An aspartate sat on a helix of the target, pyridoxamine 5'-phosphate oxidase from Actinomycetes, offering a negative charge amid glutamine, leucine and threonine neighbours. Facing it was a 124-residue nanobody, whose variants were each compared with the running best. The structures and binding effects described here were all computed, and none was measured.

Target sequence: MTEDEAWEFVARAHTGILTTLRADGAPVTLPMWFVVLGRAVYLSTPPRAAKLARVRRDPRAAFLVEAGRAWVDLRAVHVSGRLQVVDDDAARQQVRDLLDTKYAGFRLPPERLPAAVRAAYAERTVLRLDPQGRLLRWDNSRIRLAEPPAAPGPGSHSPTEH

Starting nanobody: EVQLVESGGGVVQPGGSLRLSCAASGFTRPIQATYWYRQAAGIERELIASIRRDGSTYYVDSVKGRFTISRDNSENTMYLQMNSLRAEDTGLYYCAALGDKYSNGRPDYVILYWGQGTLVTVSS

The two are predicted to dock like this:
């Protein structure tokens, strides 16, 4: 999986797993809706969410996207980096545009939500994960398999490439 | 088949004006938002203006009051009116467009489409 293919794989995923750190260094992992823009991951979260307090203390984070069920189909990309608050109004609105476009069909109408849930989503902080270092990548479909045991007559080799 | 083509760049004196155009073709669903970026030499491309499908607009502070983004939905063309141009506005200007998540037939996929850019030079 090339770096471009890895970013494409991340961009196409419905959810990803965000890891942030507690004060004692213990990881907290959460599922997140997200978008990819310019080789960075963008998320939104309520301004009083515990994850935001963790990020302000220690901005180190990781983001994981995975897919597949059969061993040969397993794929994943892991993005290590630092989370930052997006303070620029135009940039913040652009991220909201992308999130709204990606997820509008998966949200409930606001009136169907409990009041406490609606209040928690009333204002959203936008976070950017800037990658540091190379992406960790995993794609079992690219592993060359051993030939099956011999059969009568000449065998063909195993499987079609990706 | 999605294409964005910018035009209207050129050389202009400080205090002058230019109108950039961005012609969009090949979109099968309405464009959700349109953006203008600029890139000065040696600097990363920066977002400067946006317009959403509902007509709302956003600008970075350095261009507020001088630049106006607009859109003609009937011709699928987006515009950037640039007034009171300054030397620091010199750069390559790109339009970008946010398609619907179904633009490529995938329900959870969004993409920004980019033009090739048009050069603006503000020279005294």
């Amino acid at each position: 999986m090339t770096e471009d293919e890895a970013w494409e794989f991340v961009a196409r995923a419905h959810t990803g797993i965000l890891t942030t750190l507690r004060a004692d260094g213990a990881p907290v992992t959460l599922p997140m809706w997200f978008v990819v823009l310019g080789r960075a991951v963008y998320l939104s979260t309520p301004p009083r969410a515990a994850k935001l307090a963790r990020v302000r203390r220690d901005p180190r984070a990781a983001f994981l996207v995975e897919a597949g069920r059969a061993w040969v189909d397993l794929r994943a990309v892991h993005v290590s980096g630092r989370l930052q608050v997006v303070d620029d109004d135009a940039a913040r609105q652009q991220v909201r545009d992308l999130l709204d476009t990606k997820y509008a069909g998966f949200r409930l109408p606001p009136e169907r939500l409990p009041a406490a849930v609606r209040a928690a989503y009333a204002e959203r902080t936008v976070l950017r994960l800037d990658p540091q270092g190379r992406l960790l990548r995993w794609d079992n479909s690219r592993i060359r398999l051993a030939e099956p045991p011999a059969a009568p007559g000449p065998g063909s080799h195993s499987p079609t490439e990706h | 088949e999605v294409q964005l083509v910018e035009s209207g760049g050129g050389v202009v004196q400080p205090g002058g004006s230019l109108r950039l155009s961005c012609a969009a073709s090949g979109f099968t669903r309405p464009i959700q938002a349109t953006y203008w970026y600029r890139q000065a030499a040696g600097i990363e491309r920066e977002l400067i203006a946006s317009i959403r499908r509902d007509g709302s607009t956003y600008y970075v502070d350095s261009v507020k009051g001088r630049f106006t983004i607009s859109r003609d939905n009937s011709e699928n063309t987006m515009y950037l009116q640039m007034n009171s141009l300054r030397a620091e506005d010199t750069g390559l200007y790109y339009c970008a467009a946010l398609g619907d998540k179904y633009s490529n037939g995938r329900p959870d996929y969004v993409i920004l489409y980019w033009g090739q850019g048009t050069l603006v030079t503000v020279s005294s």

Residues are numbered sequentially along each chain, with no antibody numbering scheme. The aspartate was the target's D97, and in the starting design it formed a salt bridge with the binder's R52 and a hydrogen bond with the binder's Y35. The nanobody's framework met the same helix at A90 and Q94, while its CDR3 loop spread from the target's T101 and K102 to a second helix bearing E8, A11 and R12.

The binder with Q32I in CDR1 and D108V in CDR3 was predicted to bind far less avidly than the starting design. Q32 had rested against the target's T101, while D108 had hydrogen-bonded to the target's H14 and touched F106. With both polar side chains made hydrophobic, the nanobody could not be placed reliably, and the blame could not be divided between them.

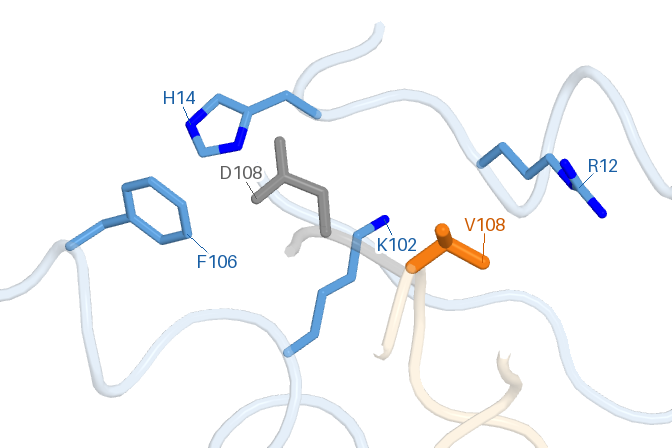
D108V laid onto the earlier design's pose, with the old side chain in gray, the new one in orange and target residues R12, H14, K102 and F106 in blue. The close-ups each come from a single predicted structure, whose polar contacts are dashed; some don't hold up in repeat predictions, and the text doesn't count them.

Following K101D in CDR3, computed affinity fell far below that of the running best. The binder's lysine had lain against the target's K102. Two lysines can pack through their long hydrocarbon stems despite sharing a charge, and a short aspartate may have lacked the reach, though the variant's structure was too uncertain to tell.

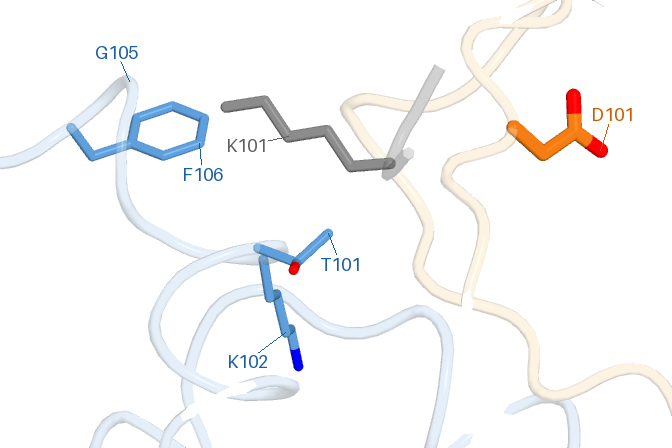
K101D laid onto the earlier design's pose, beside target residues T101, K102, G105 and F106.

Predicted affinity after R106E and V110Q, both in CDR3, was greatly reduced. R106 had been close to the target's like-charged R12, so reversing its charge looked helpful on paper. V110, however, had packed against the target's T101 and K102, where a longer, polar glutamine might fit poorly. No dependable complex emerged, and neither substitution was tested alone.

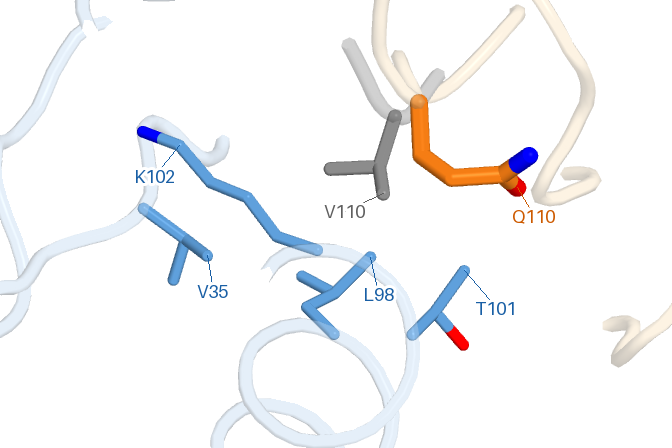
V110Q with target residues V35, L98, T101 and K102.

Y58W in CDR2 made for a worse predicted binder. The tyrosine had touched the target's A90 and Q93 and hydrogen-bonded to the latter. Tryptophan left the binding arrangement in doubt, perhaps because its larger double ring was hard to accommodate against this end of the helix.

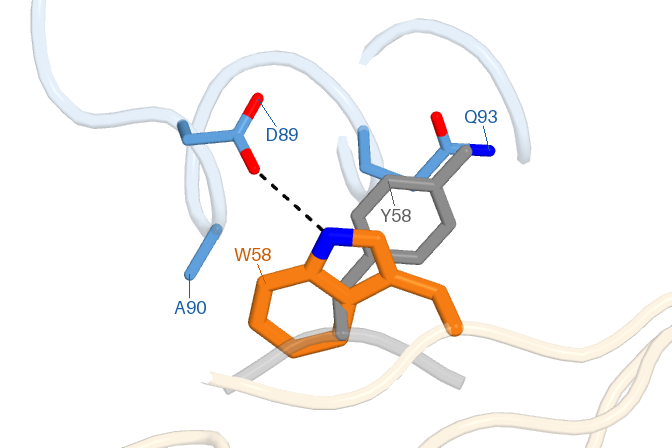
Y58W with target residues D89, A90 and Q93.

Engineered into the running best, S103E in CDR3 tightened modelled binding greatly and was carried forward. Neither the serine nor the glutamate kept up any contact with the target, but the binder's nearby K101 gained a hydrogen bond to the backbone of the target's A104. The glutamate may have acted through loop shape or charge balance; its own contacts did not explain the gain.

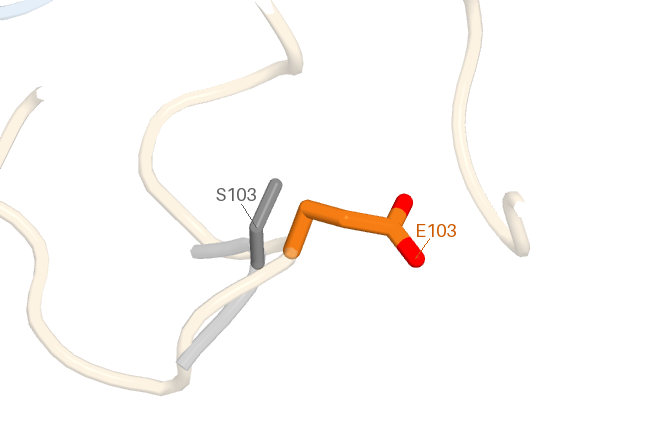
S103E, with no target residue near enough to be drawn.

With D108V alone added, the binder was expected to bind far less avidly than the new running best. The aspartate's hydrogen bond and packing with the target's H14 disappeared, and valine only grazed the target's R12 and K102. Contacts shifted elsewhere too: the binder's Y58 traded its hydrogen bond to the target's Q93 for one to the A90 backbone. In this background, the substitution seemed to disturb how the whole nanobody sat.

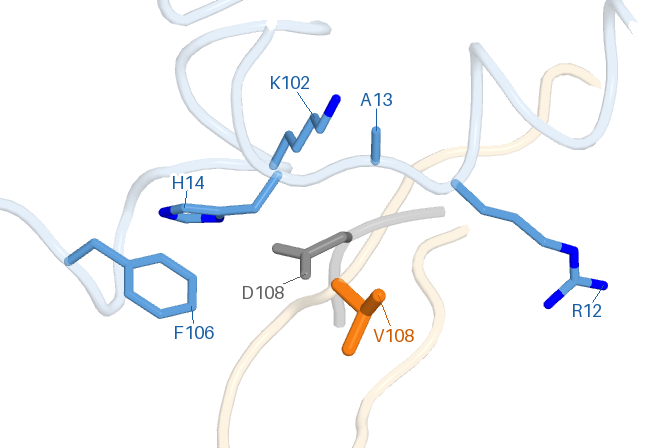
D108V with target residues R12, A13, H14, K102 and F106.

Modelled affinity following V110P decreased steeply relative to the running best. Valine had lain against the target's L98, T101 and K102, and proline kept hold of T101 and K102 but let go of L98. Farther off, the binder's Y58 lost touch with the target's Q93. Proline restricts the backbone, and this version of the design may have been unable to absorb that constraint.

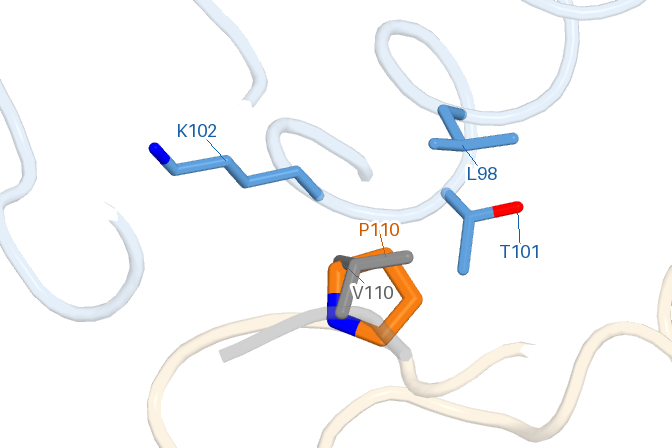
V110P with target residues L98, T101 and K102.

Computed affinity after G99Y in CDR3 was sharply reduced. The glycine had merely brushed the target's T101, so there was little contact to lose, yet the variant had no convincing placement. Glycine fits tight spaces and unusual backbone angles, and the loop may have relied on either ability.

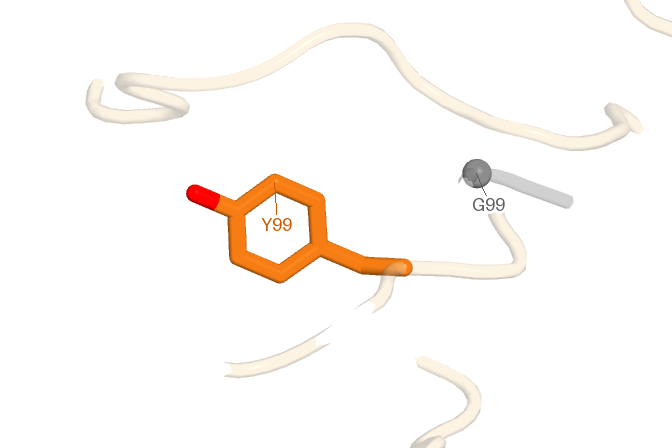
G99Y, with no target residue close enough to show.

D108L gave a far worse binder in the predictions. Leucine resembles aspartate in shape, but its side chain could not have supplied the hydrogen bond to the target's H14. Its actual contacts remained uncertain. Together with the valine result, this suggested that the loop, as it then stood, depended on a polar anchor here.

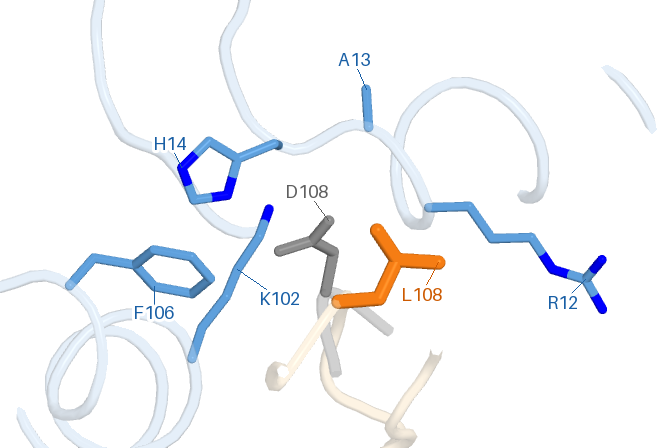
D108L with target residues R12, A13, H14, K102 and F106.

Introduced together into CDR3 of the running best, D100N and Y109R loosened predicted binding severely. D100 had only skimmed the target's T101, whereas Y109 had lain across the target's E8, A11 and R12. Replacing that ring with a positive charge beside R12 was a plausible cause, but with paired substitutions and no trustworthy structure it stayed a guess.

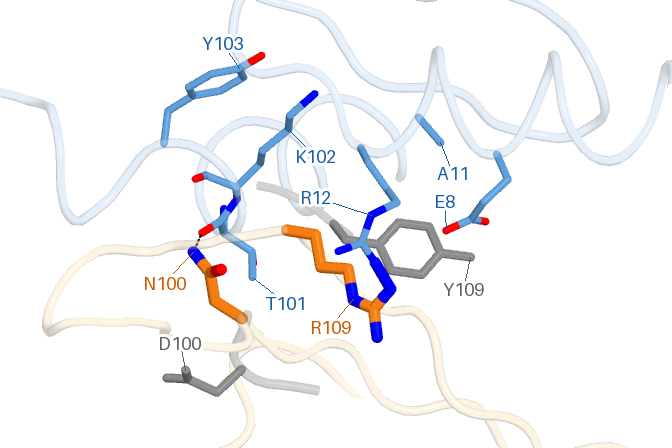
Y109R and D100N with target residues E8, A11, R12, T101, K102 and Y103.

The binder carrying Y35F in CDR1 and P107S in CDR3 was predicted to bind much less avidly than the running best. Y35 had packed against the target's Q94 and hydrogen-bonded to D97 through the hydroxyl that phenylalanine lacks. P107 had hardly met the target's K102, but may have stiffened the loop. Either loss could explain why the variant found no clear way to sit on the target.

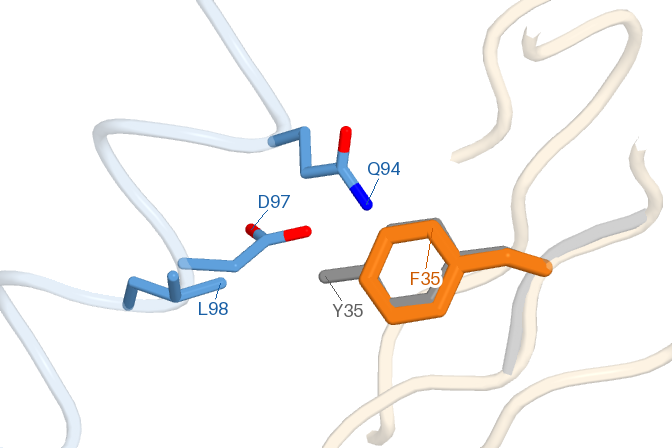
Y35F laid onto the earlier design's pose, beside target residues Q94, D97 and L98.

Following K101V, expected affinity dropped far below that of the running best. The lysine had packed against the target's T101 and K102 and hydrogen-bonded to the backbone at K102 and A104. Valine's contacts could not be established, but like aspartate earlier, it offered neither lysine's length nor its terminal amine, a likely reason both fared badly.

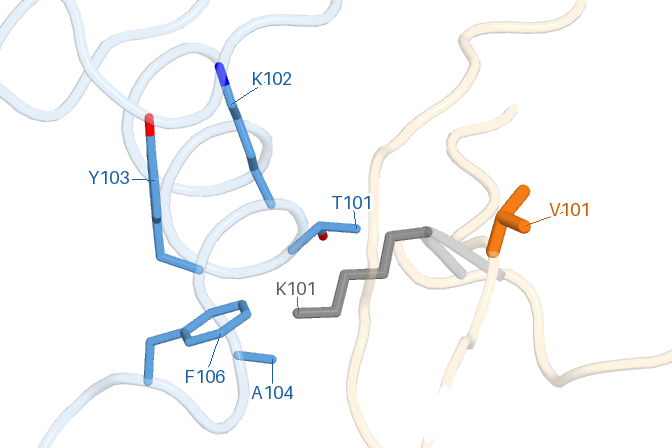
K101V laid onto the earlier design's pose, beside target residues T101, K102, Y103, A104 and F106.

Modelled affinity after V110L was heavily reduced. Leucine preserved the hydrophobic character of the valine nestled against the target's L98, T101 and K102, yet no reliable binding geometry was found. An extra carbon and a different branch point were apparently too much, suggesting that this spot selected for shape.

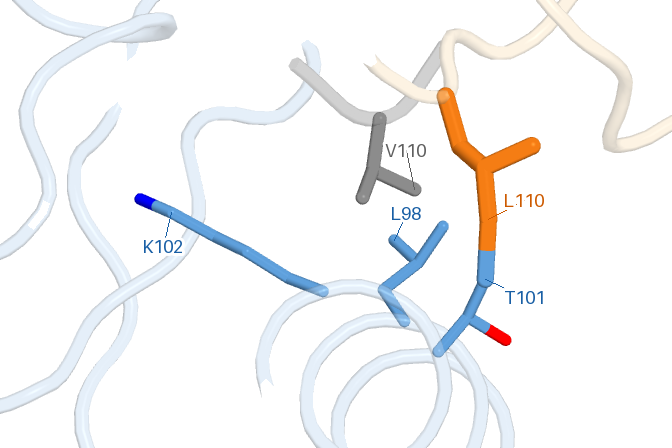
V110L with target residues L98, T101 and K102.

L98T in CDR3 produced a much worse computed binder. The binder's L98 had leaned on D97 and the target's own L98. Threonine is shorter and more polar and probably could not cover that stretch of helix, although the resulting complex was too ill-defined to confirm this.

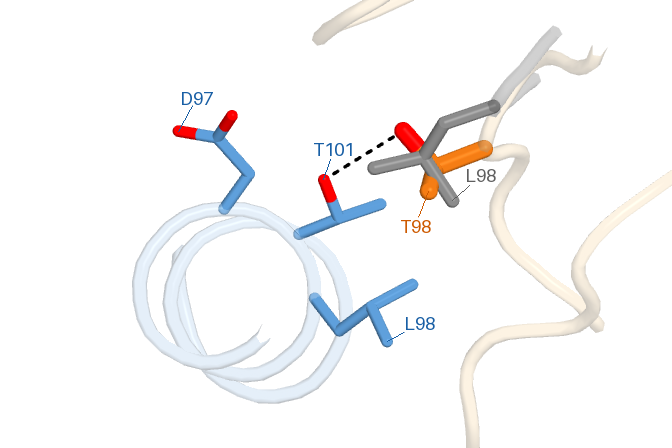
The binder's L98T with target residues D97, L98 and T101.

Built into the running best, Y58A tightened predicted binding and was kept alongside S103E. Alanine still touched the target's A90 but gave up the tyrosine's packing and hydrogen bond with Q93. Lost contacts did not explain an improvement. Since tryptophan had done worse than tyrosine, one reading was that less bulk let the nanobody settle more comfortably on the helix.

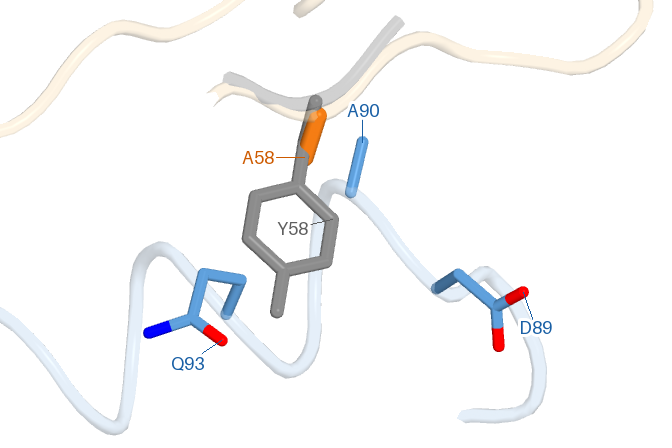
Y58A with target residues D89, A90 and Q93.

The binder with both D108V and V110P was expected to bind more avidly than the running best, and the pair was carried forward. V108 gave up the target's H14 and only brushed R12, while P110 this time retained the target's L98 along with T101 and K102. The binder's K101 withdrew from the target's T101 and K102, and its E103 formed a salt bridge with the target's R12.

Each substitution had been very costly alone, so the loop may have found an alternative arrangement, with the salt bridge standing in for its old anchors. Those single variants still carried Y58, however, so the reversal could have come from the pairing, from Y58A, or from both.

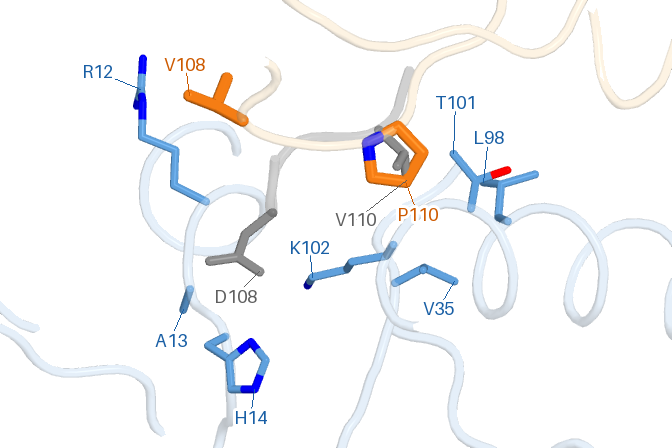
V110P and D108V with target residues R12, A13, H14, V35, L98, T101 and K102.

Computed affinity following Y35H decreased sharply against the running best. Histidine still packed against the target's Q94 but lost the hydrogen bond to D97, probably because it was too short. Elsewhere the binder's K101 and Y109 gained polar contacts with the target's E8, while K101 also approached the like-charged R12 of the target. The result pointed to the tyrosine hydroxyl as important, consistent with the variant containing Y35F.

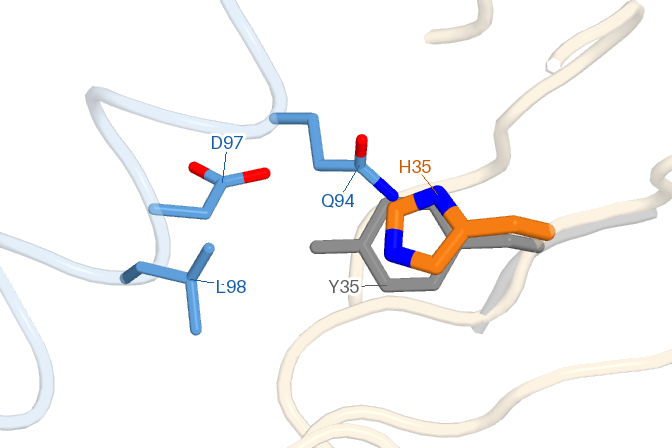
Y35H with target residues Q94, D97 and L98.

Predicted affinity after P30R in CDR1 and D100Y in CDR3 was about unchanged, and neither was kept. Position 30 had no lasting contact with the target in either form. Y100 packed against the target's T101 and hydrogen-bonded to its backbone, where aspartate had made only glancing contact. The binder's Q32 and Y109 also gained contacts, but its A33 came away from the target's D97, so gains and losses may have cancelled.

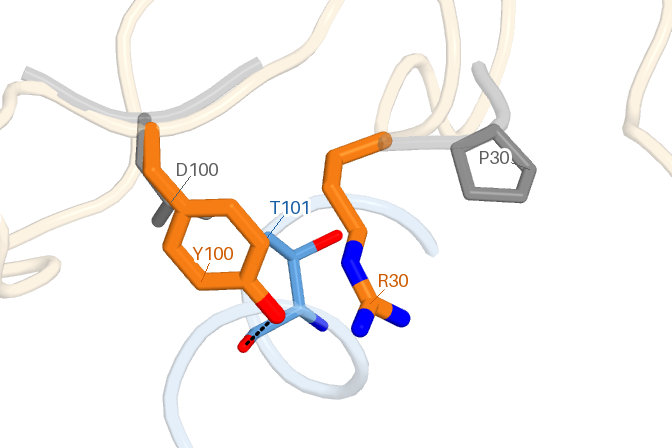
D100Y and P30R with target residue T101.

The best design overall therefore carried Y58A, S103E, D108V and V110P. It was predicted to bind far better than the start, with a confidently modelled interface.

Final nanobody: EVQLVESGGGVVQPGGSLRLSCAASGFTRPIQATYWYRQAAGIERELIASIRRDGSTAYVDSVKGRFTISRDNSENTMYLQMNSLRAEDTGLYYCAALGDKYENGRPVYPILYWGQGTLVTVSS

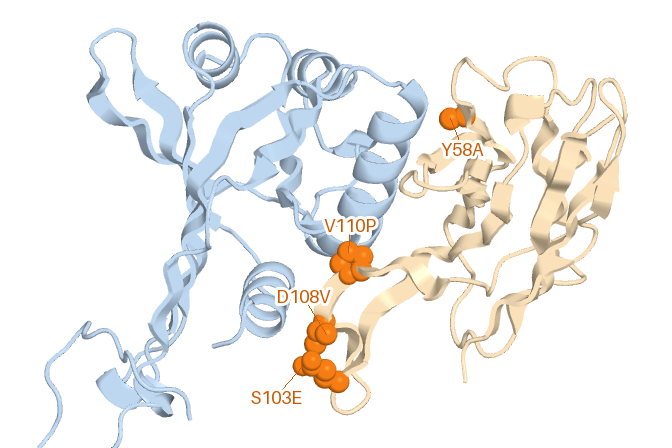
The whole final complex, with the target in pale blue, the binder in pale orange and the side chains that differ from the start as orange spheres.

What the predictions favored was, first, a close grip on the helix around the target's D97. That meant a tyrosine at binder position 35 to reach the aspartate with its hydroxyl, and a leucine at binder position 98 to pack beside it. The binder's R52 supplied the salt bridge, with its A33, Y37, L47 and L112 filling out the interface, though none of these was varied. At binder position 58, a small alanine was preferred to either aromatic ring.

In the binder's CDR3, the predictions favored glycine at 99, lysine at 101, glutamate at 103 within reach of the target's R12, and a compact side chain at 110, with Y109 retained against the second helix. The changes to avoid were extra bulk at 58, 99 or 110, shorter side chains at 35, 98 or 101, and possibly a positive charge at 109. Valine at 108 and proline at 110 were favored only together and in the presence of A58 and E103, so those four residues were best treated as a set.